Substitutions in a minibinder against a DUF3786 domain

The binder covered a patch of helix and adjoining loop on a DUF3786 domain-containing protein from Bacillota. This surface offered arginines alongside aromatic and aliphatic side chains, with an asparagine and a glutamate among them. The binder was a helical chain of 75 residues. All structures here were computed, and every effect came from comparing predicted interfaces, with nothing measured.

Target sequence: MVSLKTNLEAIEAMLYFWDATKDKEKVNEQFLNNLAELPVMKLVYDDEFTAESVRRILSGITNREPIRPANRKEGRFFNNNLWMLEDLSLTAEMAQPIKKLNLDALANELSQEFSQERKITVYFAPLHLEEVYVKPDALIINFFRLQPDFAGGVNVAGQPLLDYLTARLREMLG

Starting binder sequence: FLKKIDVKNMTAEDFEDLFDFLMIFAWEKGELSKVKDVFKKSKNFDELKDQIIKNMGDKFYEDFMKYIEKLIKEN

The two are predicted to dock like this:
Amino acid sequence: MVSLKTNLEAIEAMLYFWDATKDKEKVNEQFLNNLAELPVMKLVYDDEFTAESVRRILSGITNREPIRPANRKEGRFFNNNLWMLEDLSLTAEMAQPIKKLNLDALANELSQEFSQERKITVYFAPLHLEEVYVKPDALIINFFRLQPDFAGGVNVAGQPLLDYLTARLREMLG
Amino acid sequence: FLKKIDVKNMTAEDFEDLFDFLMIFAWEKGELSKVKDVFKKSKNFDELKDQIIKNMGDKFYEDFMKYIEKLIKEN
Repeated sequence: MVSLKTNLEAIEAMLYFWDATKDKEKVNEQFLNNLAELPVMKLVYDDEFTAESVRRILSGITNREPIRPANRKEGRFFNNNLWMLEDLSLTAEMAQPIKKLNLDALANELSQEFSQERKITVYFAPLHLEEVYVKPDALIINFFRLQPDFAGGVNVAGQPLLDYLTARLREMLG
Repeated sequence: FLKKIDVKNMTAEDFEDLFDFLMIFAWEKGELSKVKDVFKKSKNFDELKDQIIKNMGDKFYEDFMKYIEKLIKEN
């Protein structure tokens, strides 16, 4: 049986961050620390992109302090965040489809196709250069790669989100 | 300035990096909203220069290039 869950903790935190920053409200260090320590973020950190990267860049953005990215991943994370702040209505168009995402039908379809006992969490996360990370029990989608279709859905890499997820999950199970 | 930006040898990765720094510099100057048209219309350095000057002005371009030169020098 294939079981699927969606986890949006990181994106819910980012939506708060972007709204508070746009409204010039204080975003305290504890909030940024908690965000940087979320389970999904720890799954994708490496030598170039770390919890310190996330804390430092978001702190600099919300406080309007100069930031020098140390590498291309930090630079892209910084720029991805800047684009969100420039258009919060676009940000909402990206977020609403994943908030409504229900994977039960897909889990049933995959359970009929594959005999594995498997539990996979589908995460969305505020990443950088990479479109997706695949871990043994996790599929992590870069939120910044969602492209609103302006009809209530989103695309990833030119595909409707559900088709994209189906293809990635079949690759994980095959 | 006549050195170090070699448009013949600028990789797609180099151009993306240069554009990322443009966004950061524009953000620091309070001009980020003007970068959208620059992004959409620029595929190489010559086009990028023309679009920066068109949308943001000669002074902005000169200051951006000084910013880039400082970053290169510090590395």

Each round altered the reference, meaning the best design so far, which at first was the starting binder.

Round one changed L to K at position 71, in helix 4, which in silico lowered affinity for the target. L71 had rested against the target's R68, and with lysine no reliable pose emerged. Placing a positive charge beside an arginine may have been the cause.

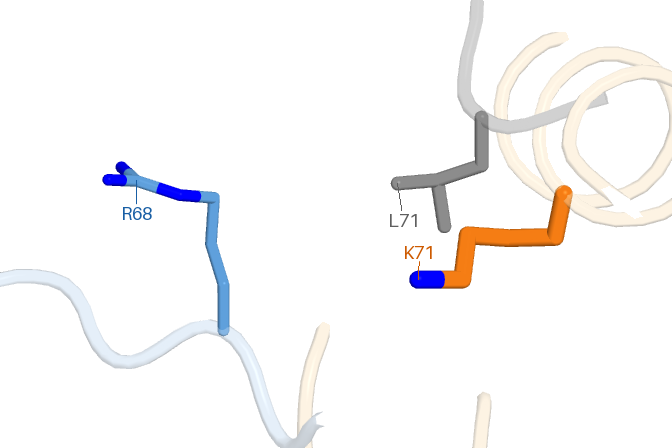
L to K at position 71 near target R68, with the old side chain gray, the new one orange and target residues blue. Only one of the repeated predictions is pictured each time, with dashes for its possible hydrogen bonds; a bond that most other predictions lack is treated as absent in the text.

Round two combined W to E at position 27, in helix 1, with L to F at position 32, in helix 2. Predicted affinity stood below that of the reference. W27 had lain against the target's I61, R64, F78 and L82, with a backbone hydrogen bond to R64, while L32 had touched target L82 and E86. The variant could not be placed with confidence. Glutamate seemed a poor match for that largely nonpolar site, but neither substitution could be blamed alone.

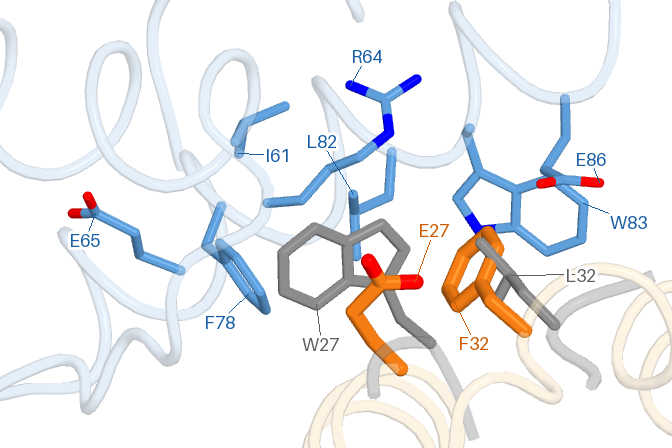
W to E at position 27 and L to F at position 32, with target I61, R64, F78, L82 and E86.

Relative to the reference, L to I at position 32 in round three left the modelled association essentially unaltered. Isoleucine, similar in size and character, met the same target residues, L82 and E86. Small contact shifts at binder D20 and M23 brought no net benefit.

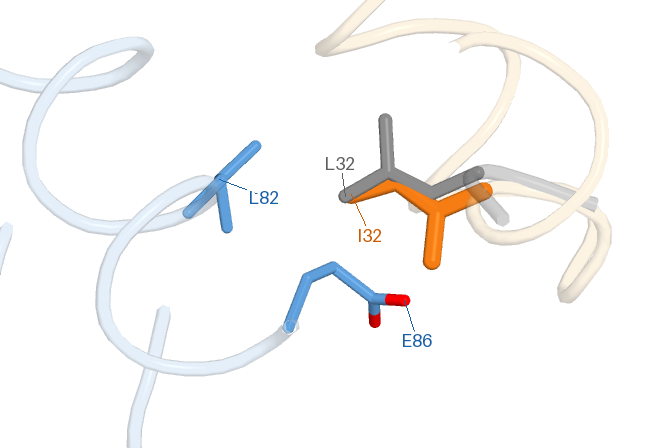
L to I at position 32, with target L82 and E86.

In round four, S to F at position 33, in helix 2, lowered computed affinity. Both side chains only grazed the target's E86, so the ring found little to bury itself against. Binder K36 gained a salt bridge to target D87 while binder E16 lost one to target R72, an exchange that did not clearly explain the decline.

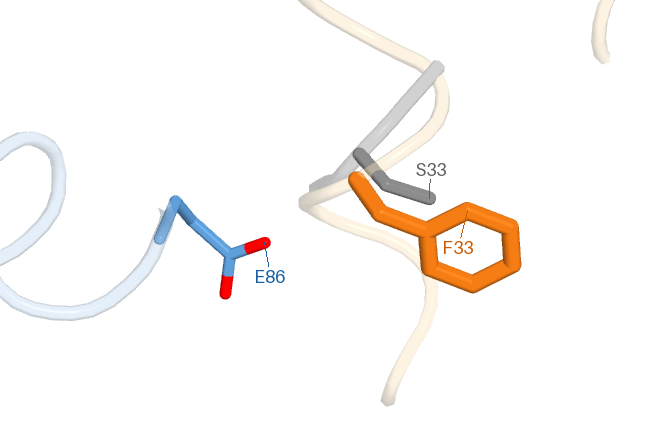
S to F at position 33, with target E86.

After D to A at position 20, in helix 1, predicted affinity in round five fell far below that of the reference. D20 had formed a salt bridge with the target's R76 and had both packed against and hydrogen bonded to target N79. Alanine gave no dependable pose, probably because a methyl group supplied neither those polar interactions nor enough bulk to replace them.

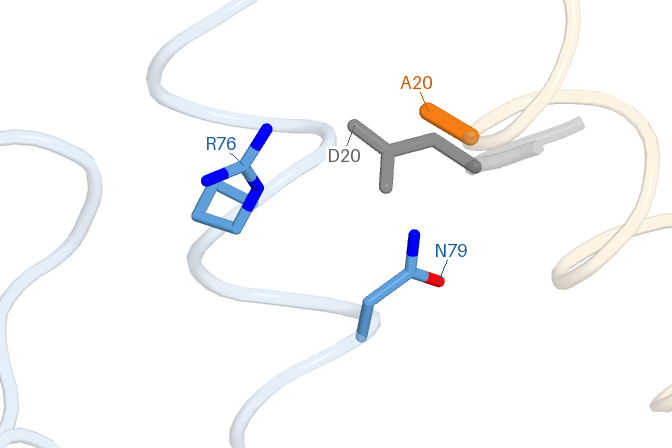
D to A at position 20, laid onto the earlier design's pose, with target R76 and N79.

Round six tried L to P at position 32, which greatly strengthened the modelled association. Proline kept contact with the target's E86 but left L82. Binder M23 now reached target L82, and binder V35 reached target W83, although binder I24 lost target P69. The compact, rigid ring may have let helix 2 settle more closely, something isoleucine had not achieved. This variant became the reference.

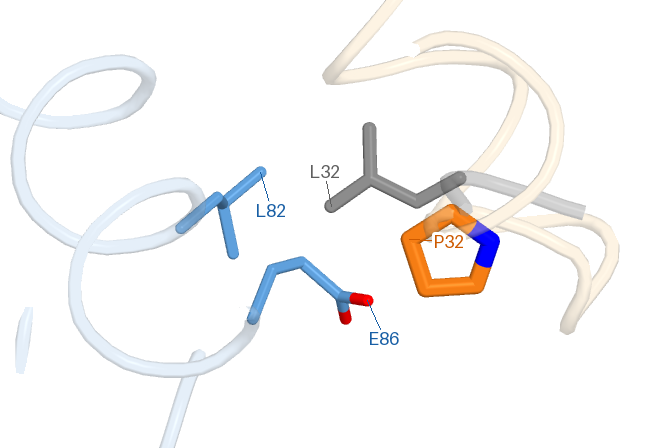
L to P at position 32, with target L82 and E86.

In silico, D to I at position 20 in round seven made little difference to affinity. The salt bridge to target R76 and the side-chain hydrogen bond to N79 disappeared, but isoleucine lay against target G75 and N79, and binder F1 and I24 picked up target P69. Nonpolar packing apparently compensated for the lost charge. The reference kept D20.

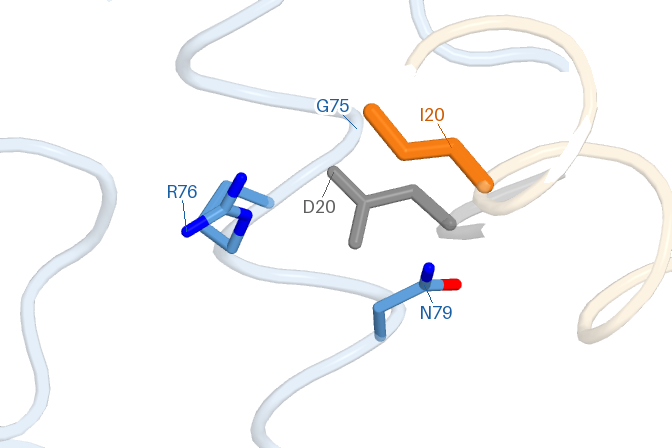
D to I at position 20, with target G75, R76 and N79.

With P to E at position 32 in round eight, expected affinity stood below that of the reference. Glutamate formed a salt bridge with the target's R64, but it also sat near the like-charged E86, and binder V35 lost target W83. Repulsion and the loss of proline's fit plausibly outweighed the new pairing.

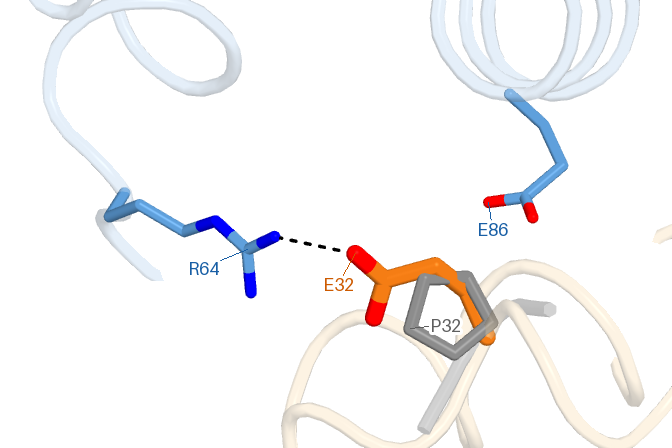
P to E at position 32, with target R64 and E86.

Round nine changed W to Y at position 27 and sharply weakened the predicted association. Tryptophan had spanned the target's I61, R64, F78 and L82, whereas tyrosine yielded no trustworthy pose. Aromatic character alone seemed insufficient, suggesting that the site needed the broader double ring.

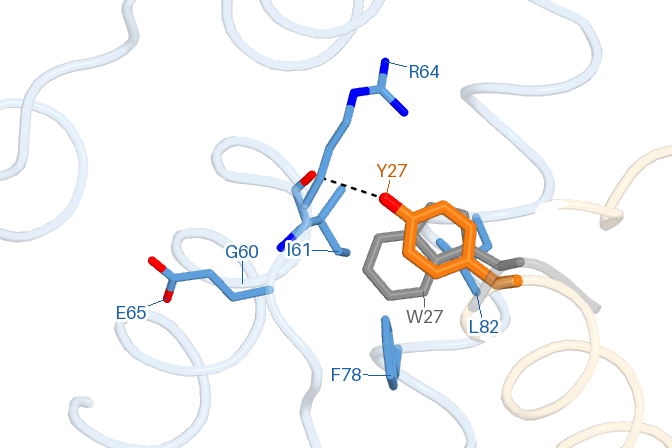
W to Y at position 27, with target I61, R64, F78 and L82.

In round ten, E to P at position 13, in helix 1, lowered computed affinity by a large margin. E13 had lain along the target's R72 and formed a salt bridge with it, while proline scarcely reached it. Losing both reach and charge was a likely cause, though proline may also have disturbed the helix.

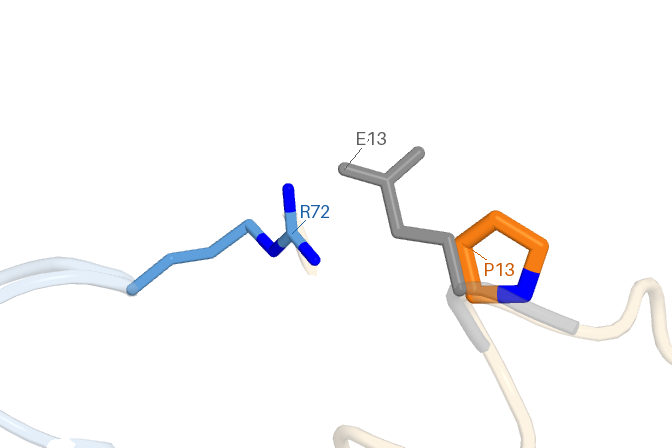
E to P at position 13, with target R72.

Round eleven paired F to M at position 19 with D to I at position 20, both in helix 1, and predicted affinity rose above that of the reference. I20 again covered target G75 and N79, and binder F1 and I24 again gained target P69. Since isoleucine alone had been neutral, the gain pointed to methionine, by itself or in partnership. The contacts did not show why, as both F19 and M19 only brushed target N79. Both substitutions were carried forward.

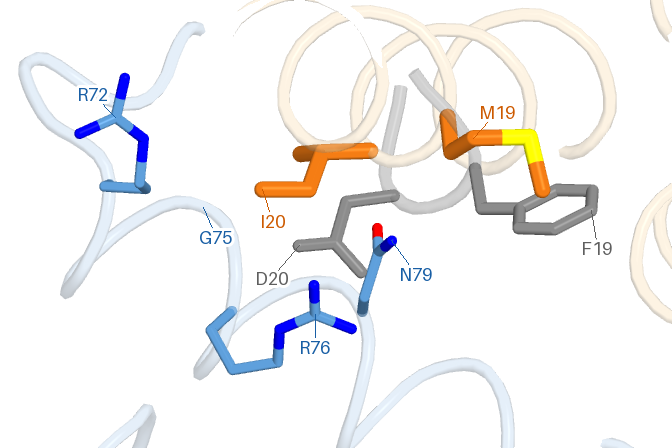
F to M at position 19 and D to I at position 20, with target R72, G75, R76 and N79.

Relative to this new reference, I to A at position 20 in round twelve weakened the modelled association. Alanine still touched the target's N79 but not G75, and binder F1 and I24 slipped off target P69. A new salt bridge between binder D17 and target R76 did not make up the difference. As in round five, alanine appeared too small.

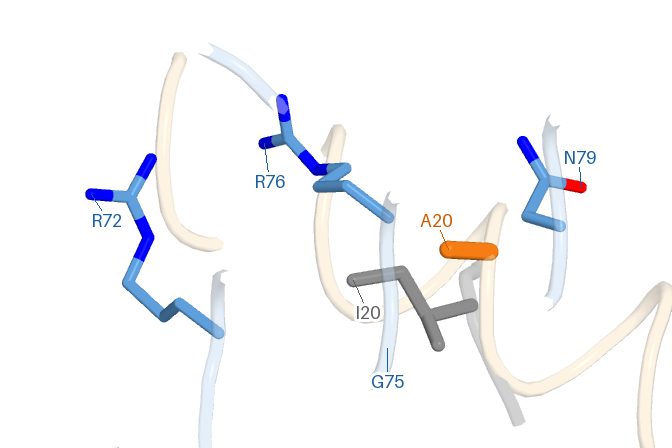
I to A at position 20, with target R72, G75, R76 and N79.

In silico, D to E at position 17, in helix 1, raised affinity in round thirteen. D17 had formed a salt bridge with the target's R72, whereas E17 packed against that arginine without one. The extra methylene may have given a closer fit while keeping negative charge nearby. This variant became the reference.

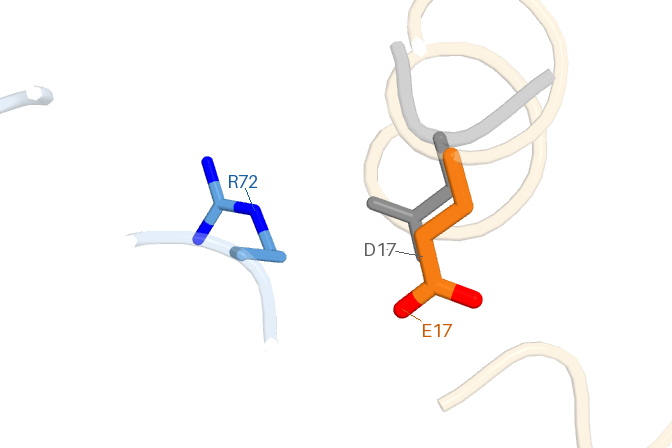
D to E at position 17, with target R72.

After M to Y at position 19 in round fourteen, predicted affinity stood far below that of the reference. Tyrosine, like methionine, hardly met the target's N79. However, binder W27 lost its backbone hydrogen bond to target R64, and binder F39 lost target W83. The effect therefore looked indirect, perhaps a bulky ring disturbing the binder's own packing, which would also fit methionine's apparent advantage over phenylalanine.

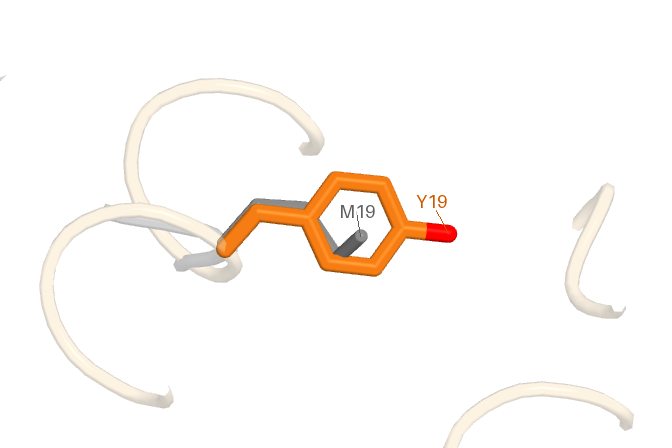
M to Y at position 19, with no target residue close enough to be drawn.

In round fifteen, I to L at position 20 left the modelled association about the same. Leucine retained the packing against target G75 and N79 and a backbone hydrogen bond to N79, and added contact with target R76. Either branched side chain seemed adequate, and the reference kept isoleucine.

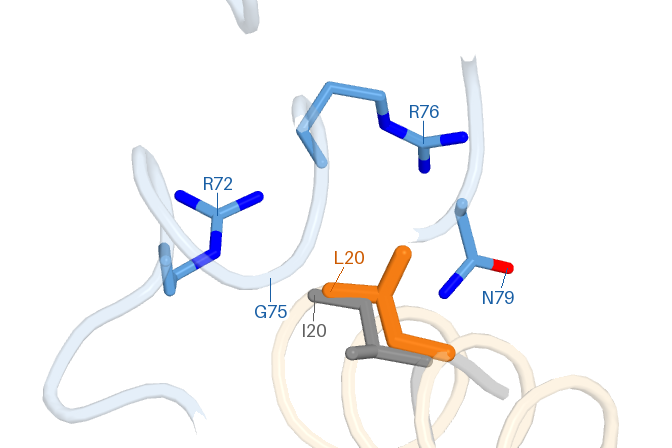
I to L at position 20, with target R72, G75, R76 and N79.

The best design overall came from round thirteen. It carried D to E at position 17, F to M at position 19, D to I at position 20 and L to P at position 32. Its interface was modelled with confidence, and its predicted affinity stood far above that of the starting binder.

Final binder sequence: FLKKIDVKNMTAEDFEELMIFLMIFAWEKGEPSKVKDVFKKSKNFDELKDQIIKNMGDKFYEDFMKYIEKLIKEN

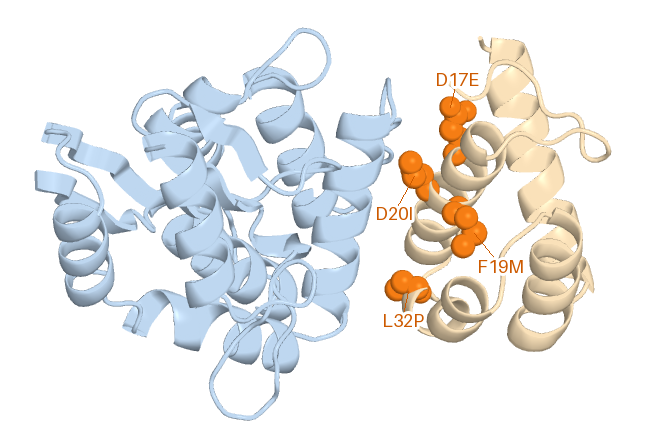
The final complex, with the target pale blue, the binder pale orange and side chains that differ from the start as orange spheres.

Taken together, the predictions favored tryptophan at binder position 27, lying across target I61, R64, F78 and L82. Binder M23, I24, V35 and F39, never varied, extended that nonpolar contact over target P69, F78, L82 and W83. Target R72 was best served by glutamates at binder positions 13 and 17, with E16 alongside, and target R68 by leucine rather than lysine at position 71. Position 20 needed either aspartate's polar bonds or the bulk of isoleucine or leucine against target N79. Proline was preferred at position 32, beside target E86, and methionine at position 19, at the margin of the interface. The predictions argued against a smaller ring at 27, alanine at 20, proline at 13, tyrosine at 19, phenylalanine at 33, and like charges placed beside target R68 or E86.